Researcher: The target is an HNH nuclease domain-containing protein, with this sequence: MVTQQRLKELFKYLPETGEFIRLIDIANQKAGSVAGYERDGYLVIGVDSTKEYAHRLAFLYMEGYMPEEVDHKDRDGLNNKWDNLRKSTSKQNKQNRKIPNKSGYSGISWNKQRQKWYVRIQGVYGGVFNYEDLSLAIKKANNLRVQKQGDFARLEEFQGTIPSLEELNK

The starting minibinder is: MSPEERAEMMQELSFDLVDDMDDWLEKMKEESDAAIIAAFEAINRSILEKNDLTDAEKQELRDYSVSMVNYLIAEKNQ

Backbone model:
């Protein structure tokens, strides 16, 4: 798990721009360069042997912990300026779920035998996705929610953390 | 069986449907849509007959299987 101390050793977060600037040279990654790459409308940053979403790392950097959910106020997942980020208020709705969900997202289940994510929204099959593609599964689930619920659909934003295979396969 | 246990059972039966169909799809790529539907109906019947399900639970699995067949046929015909 990434710590605030380790994050601050490797990066400088710029709240006014939303950028993470690398502080040290590691392999092909130069100090002074802007960290991160885009994946499905969000910025992903490699931290040691892990990958995390920049919006979650911004909270770790600024407040010393990662919230369960972080939203972008302007709905642009690449805009990680500090004043554009907020903790989500949907925690109560997730607490009312009766069935444990190892992904942390409604309608996305892990199949241990196939080692894949399965998407099912309101009884509708949404396909299967590789372990590393949880963000794509979330996007597909959201698309199905819109198809089924229209303007009342409650969409879920990927929070940057994929549960470990060790936890998923227990 | 508690409501929580029944929900877990329904999730596992849904996984069984997906797993069985995934294996069949690789073998059935050259088959007609009618042959695919018939195979899916046989898989559904097997699951519904082997488990003590309510009418609502049976309908839930049937509806899920229909959505899955539609998805897979659409994928095949792209």
């Amino acid at each position: 798990m990434v710590t605030q101390q380790r994050l601050k050793e490797l990066f400088k977060y710029l709240p006014e721009t939303g950028e993470f600037i690398r502080l040290i040279d590691i392999a092909n990654q130069k100090a002074g360069s802007v960290a991160g790459y885009e994946r499905d409308g969000y910025l992903v940053i490699g931290v040691d042997s892990t990958k995390e979403y920049a919006h979650r790392l911004a909270f770790l950097y600024m407040e010393g912990y990662m919230p369960e959910e972080v939203d972008h106020k302007d709905r642009d997942g690449l805009n990680n300026k500090w004043d554009n980020l907020r903790k989500s208020t949907s925690k109560q709705n997730k607490q009312n779920r009766k069935i444990p969900n190892k992904s942390g997202y409604s309608g996305i289940s892990w199949n241990k035998q196939r080692q894949k994510w399965y998407v099912r929204i309101q009884g509708v099959y949404g396909g299967v996705f590789n372990y590393e593609d949880l963000s794509l599964a979330i996007k597909k689930a959201n698309n199905l929610r819109v198809q089924k619920q229209g303007d009342f659909a409650r969409l879920e934003e990927f929070q940057g953390t994929i549960p470990s295979l060790e936890e998923l396969n227990k | 069986m508690s409501p929580e246990e029944r929900a877990e059972m329904m999730q596992e039966l849904s996984f069984d449907l997906v797993d069985d169909m995934d294996d069949w799809l690789e073998k059935m790529k050259e088959e007609s849509d009618a042959a695919i539907i018939a195979a899916f109906e046989a898989i559904n019947r097997s699951i519904l007959e082997k488990n003590d399900l309510t009418d609502a639970e049976k309908q839930e699995l049937r509806d899920y299987s229909v959505s899955m067949v539609n998805y897979l046929i659409a994928e095949k015909n792209q």

Modeller: Every structure and every effect on binding here is a computed estimate, not a measurement.

Researcher: The first trial takes the starting design as its template. Is binding worse or better with Q11N+D22Y+Y64D?

Modeller: Worse, by prediction. The binder's helix 1 gets a shorter amide and trades an acid for an aromatic ring, while helix 3 trades a ring for an acid. Neither design is placed reliably on the target, so contacts cannot apportion the loss.

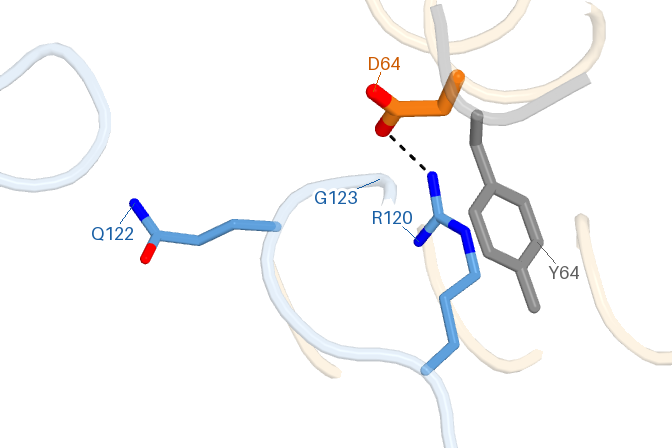
Y64D near target Arg120, Gln122 and Gly123, with the old binder laid onto the new pose; close-ups show old side chains in gray, new ones in orange and target residues in blue. Only one of the repeated predictions is pictured each time, with dashes for its possible hydrogen bonds; some don't hold up in repeat predictions, and the text doesn't count them.

Researcher: Explain how E4D+D19E+Y64V changes binding.

Modeller: It erodes predicted binding. Both helix 1 acids keep their charge but change length, and helix 3 loses a ring for a small branched side chain. The binder's placement stays uncertain, and no single replacement can be blamed.

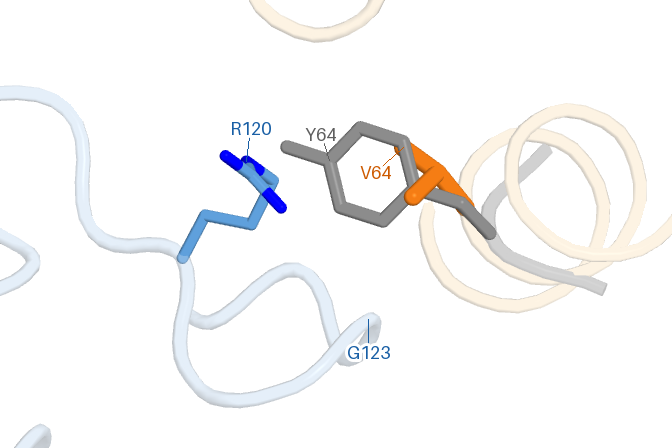
Y64V near target Arg120 and Gly123, with the old binder overlaid on the new pose.

Researcher: Could Y71R boost affinity for the target?

Modeller: No, it is expected to reduce it. An aromatic ring in the binder's helix 3 becomes a flexible, positively charged side chain. That may remove useful packing surface, though there are no dependable contacts to compare.

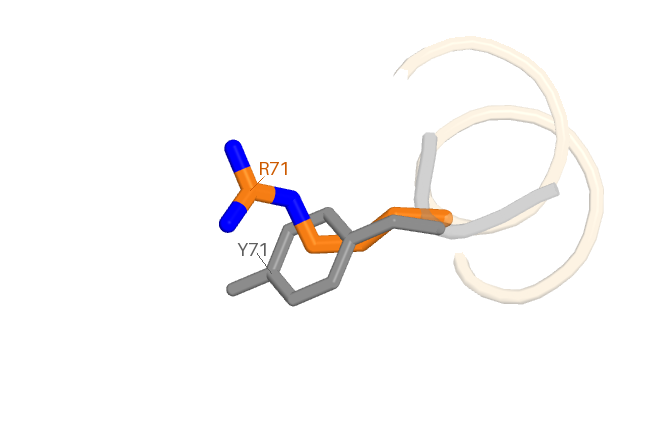
Y71R, with the old binder overlaid on the new pose and no target residue close enough to draw.

Researcher: Categorise V18W: affinity-enhancing, affinity-reducing or affinity-neutral.

Modeller: Affinity-reducing, as modelled. This helix 1 position stays hydrophobic but grows much larger. Tryptophan may be too bulky, but that is only an inference, since neither version docks convincingly.

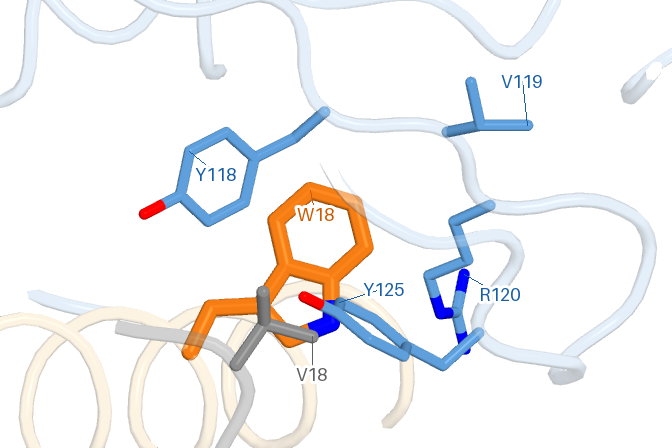
V18W among target Tyr118, Val119, Arg120 and Tyr125, with the old binder overlaid on the new pose.

Researcher: How does binding shift, if at all, with D55A?

Modeller: Predicted binding stays about level, so the template is unchanged. Alanine removes a negative charge from the binder's helix 3 and generally suits helices, but it does not settle the binder on the target.

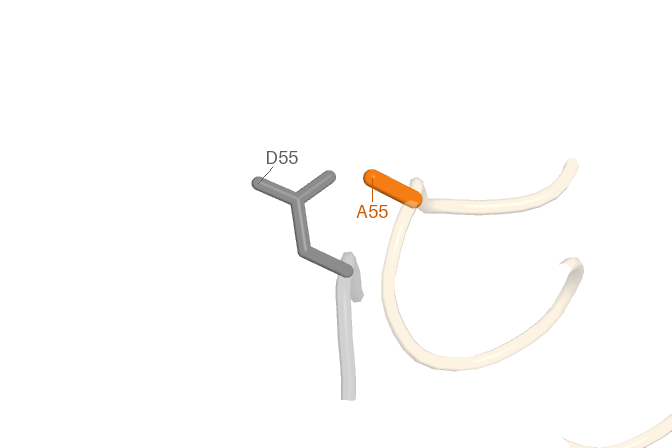
D55A, with no target residue close enough to draw.

Researcher: Is binding worse or better with S14E?

Modeller: Neither; it is predicted to be about the same, and the replacement is not kept. A small hydroxyl group in helix 1 gives way to a longer acid, with no trustworthy target partner for either.

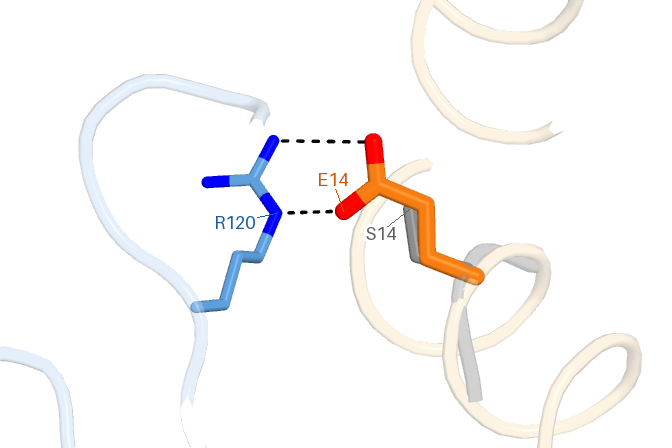
S14E near target Arg120, with the old binder overlaid on the new pose.

Researcher: Briefly, what does M10Y+F15Y+S67Y do to binding?

Modeller: It erodes computed binding. Tyrosine adds a ring at binder position 10 and a hydroxyl at 15, both in helix 1, and considerable bulk at 67 in helix 3. With the docking unresolved, their effects cannot be separated.

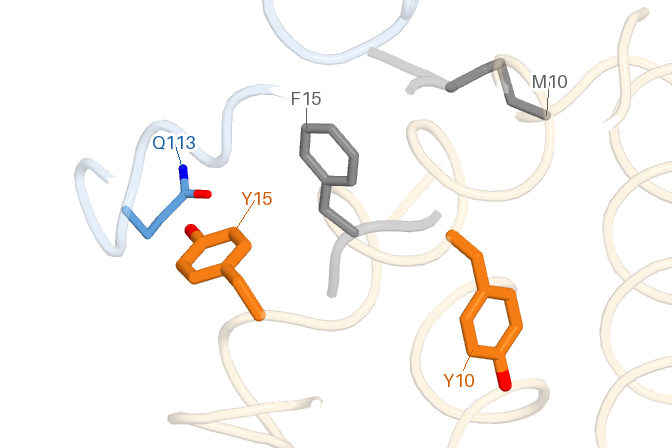
F15Y and M10Y with target Gln113, the old binder overlaid on the new pose.

Researcher: Could Q11Y strengthen binding?

Modeller: No, the prediction is weaker binding. Glutamine offers helix 1 a flexible amide that donates and accepts hydrogen bonds, which a rigid ring may imitate poorly. No reliable contacts are available to test that idea.

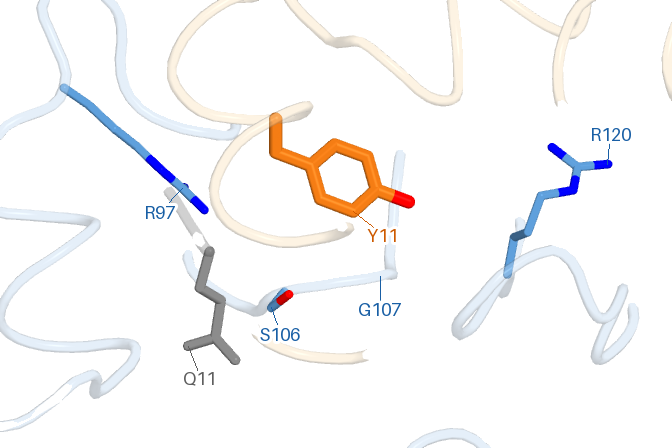
Q11Y among target Arg97, Ser106, Gly107 and Arg120, with the old binder overlaid on the new pose.

Researcher: How would you categorise E4K?

Modeller: As affinity-reducing in the prediction. It reverses a charge near the start of the binder's helix 1, where acids generally complement the helix dipole. Neither design has a clear binding position, so the cause remains open.

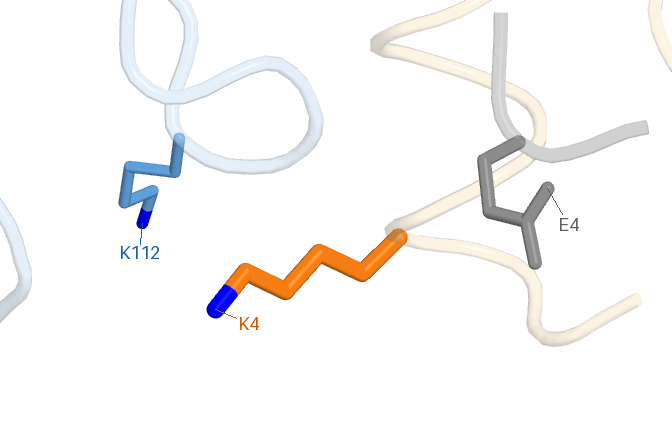
E4K near target Lys112, with the old binder overlaid on the new pose.

Researcher: Can you tell me whether binding shifts with D19L?

Modeller: Modelled binding hardly shifts, and the template keeps its Asp19. Leucine swaps a helix 1 charge for a hydrophobic group. A tie between designs that both lack a settled interface says little about what this position could contribute.

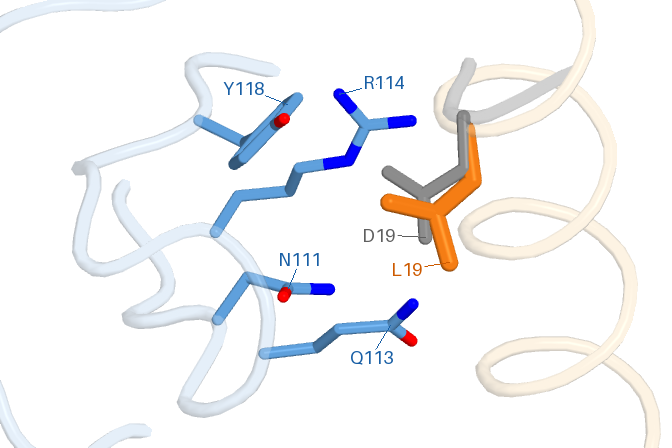
D19L among target Asn111, Gln113, Arg114 and Tyr118.

Researcher: Is binding worse or better with E4R+E60M+S67T?

Modeller: Worse, as computed, so the starting design is still the template. Helix 1 has a charge reversed, while helix 3 loses an acid and gains a branched side chain. The binder becomes less negative, but its placement is too doubtful to explain the loss.

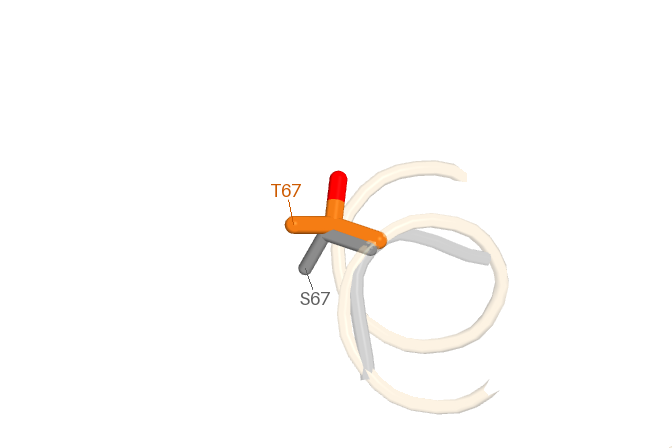
S67T, with the old binder overlaid on the new pose and no target residue within drawing range.

Researcher: Explain how W24A+D55A+V69T changes binding.

Modeller: It boosts predicted binding greatly, and all three replacements enter the template. The binder now takes a well-defined position, yet its Ala24 in helix 1 and Ala55 and Thr69 in helix 3 make no lasting contact with the target.

The benefit therefore seems indirect. Perhaps removing a large ring or making a valine polar changes how the helices pack, or which face they present. D55A alone is about neutral, which suggests the other replacements are involved, but neither is isolated.

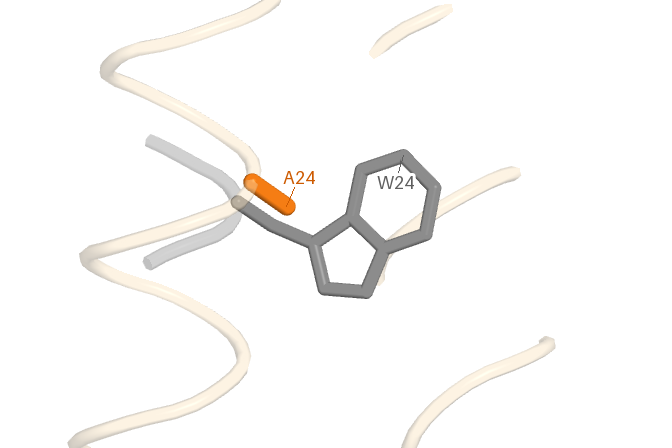
W24A, with no target residue close enough to draw.

Researcher: On this new template, could D19K boost affinity?

Modeller: No, it is predicted to reduce it sharply. In helix 1, binder Asp19 hydrogen-bonds to target Asn111 and Tyr118, and lies against target Arg114 in a salt bridge. With lysine, the binder loses its defined position.

Lysine cannot accept those hydrogen bonds and would bring a positive charge next to arginine, which plausibly explains the loss. D19L probably costs nothing on the starting design because there is no settled interface to disrupt.

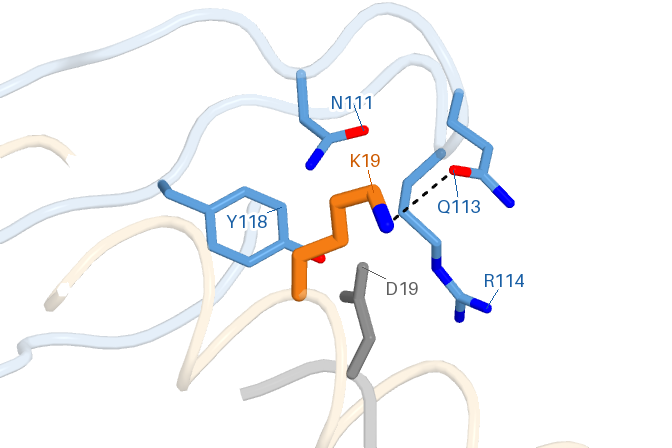
D19K among target Asn111, Gln113, Arg114 and Tyr118.

Researcher: Is D22M affinity-enhancing, affinity-reducing or affinity-neutral?

Modeller: Strongly affinity-reducing, by prediction. Binder Asp22, in helix 1, only grazes target Tyr125 and Val128, and methionine does the same, so the contacts do not explain the drop. Nearby hydrophobic residues are no guarantee that a hydrophobic replacement will help.

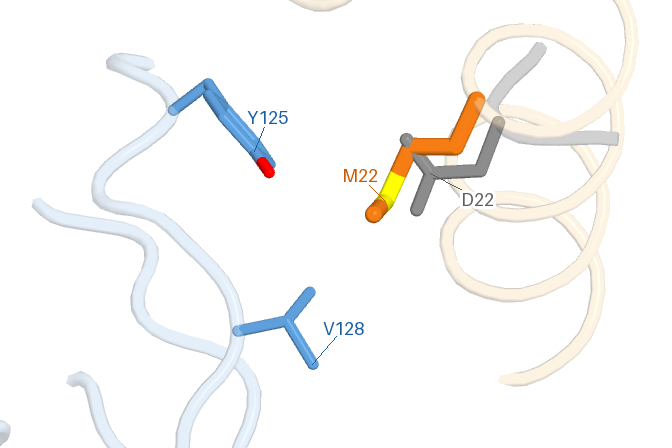
D22M beside target Tyr125 and Val128.

Researcher: How does binding shift, if at all, with Y64M?

Modeller: It shifts far downward in the prediction. Binder Tyr64, in helix 3, rests against target Arg120 and Tyr125, whereas the methionine variant has no dependable placement. A flat ring can lie against both arginine's charged group and another aromatic, which a flexible chain probably does less well. The earlier sets containing Y64D and Y64V also fare worse, though they do not isolate this position.

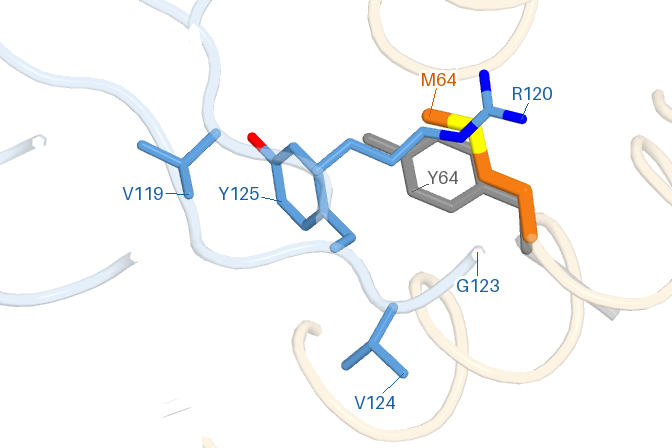
Y64M among target Val119, Arg120, Gly123, Val124 and Tyr125.

Researcher: Is binding worse or better with D23E?

Modeller: Far worse, as modelled, and the template stands. Binder Asp23, in helix 1, forms a salt bridge with target Arg114; with glutamate, the docking becomes uncertain. The charge is the same and the side chain just one methylene longer, so reach and geometry appear to matter here.

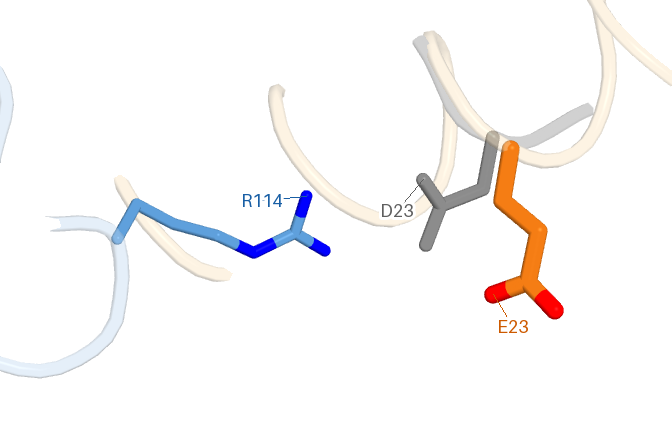
D23E near target Arg114, with the variant overlaid on the earlier design's pose.

Researcher: How does E12Q change binding?

Modeller: It boosts predicted binding and joins the template. Neither glutamate nor glutamine at this helix 1 position touches the target consistently, so direct contacts offer no explanation. Removing a charge might ease repulsion within a very acidic helix.

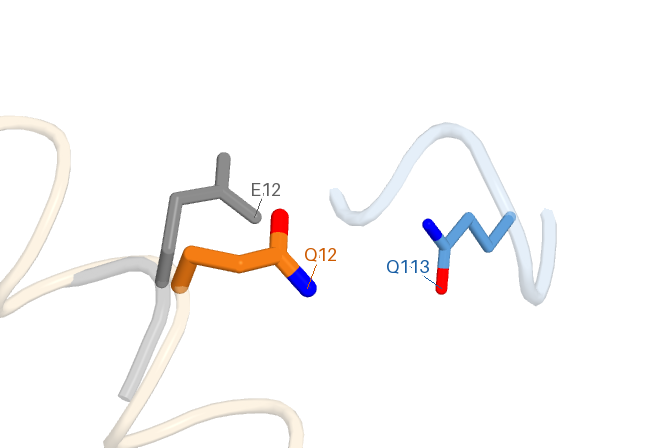
E12Q near target Gln113.

Researcher: Could M68V raise the binder's affinity?

Modeller: Yes, it is expected to, and it is carried forward. Both methionine and valine at this helix 3 position sit against target Tyr125. The new contacts appear nearby, where binder Tyr71 now lies against target Gly126 and Gly127. The shorter valine may let that ring approach the backbone, which glycines leave exposed.

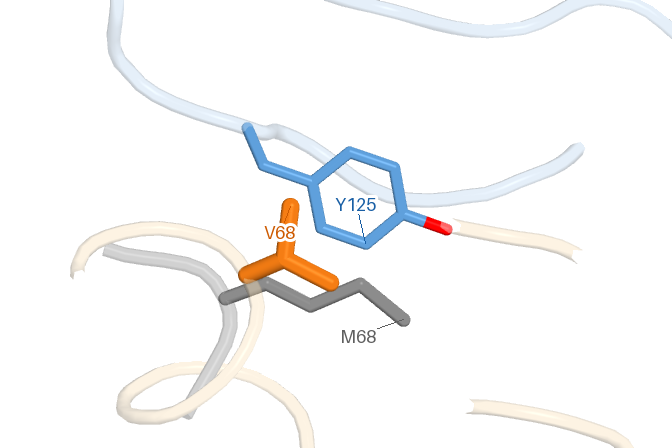
M68V beside target Tyr125.

Researcher: Which design is best overall?

Modeller: The one carrying E12Q+W24A+D55A+M68V+V69T. It is predicted to bind far better than the start, with a confidently modelled interface. Its sequence is: MSPEERAEMMQQLSFDLVDDMDDALEKMKEESDAAIIAAFEAINRSILEKNDLTAAEKQELRDYSVSVTNYLIAEKNQ

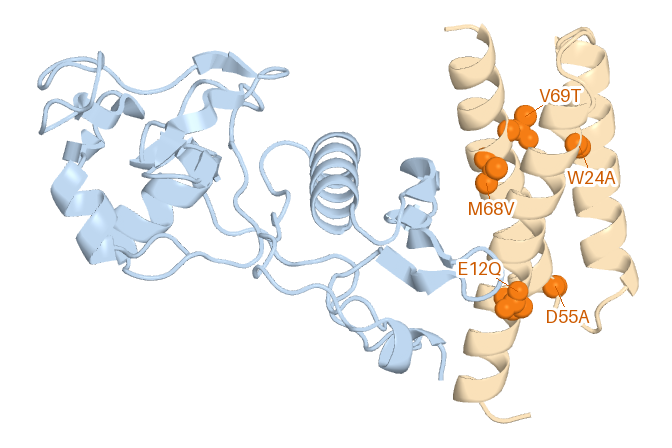
The whole final complex, with the target in pale blue, the binder in pale orange and side chains that differ from the start as orange spheres.

Researcher: What does this target want from a binder?

Modeller: The predictions favor helices 1 and 3 lying across the target's strands, with acids reaching the loop that carries its Arg114. Binder Asp19 and Asp23 both pair with that arginine, and Asp19 also hydrogen-bonds to target Asn111 and Tyr118. Aspartate is the favored side chain at both positions.

Helix 1 also supplies hydrophobic packing. Binder Phe15 covers target Ser109, Trp110, Asn111 and Tyr118, and binder Val18 meets target Tyr118 and Tyr125. Binder Gln11 and Ser14 hydrogen-bond to target Ser109 and Arg120 respectively, while binder Glu8 rests on target Pro100. These roles come from the final structure and are not individually tested on a well-docked template.

On helix 3, the predictions favor an aromatic ring at 64 against target Arg120 and Tyr125, a compact hydrophobic side chain at 68, and Tyr71 spanning target Tyr125 to Gly127. Binder Glu60 adds a salt bridge to target Arg120, and binder Ser67 a hydrogen bond to the backbone of target Tyr125.

Away from the steady contacts, they favor keeping Gln12 and, as a set, Ala24, Ala55 and Thr69 in the binder. The clearest things to avoid are a positive charge at 19, a longer acid at 23, and methionine in place of Asp22 or Tyr64, each of which carries a large predicted cost.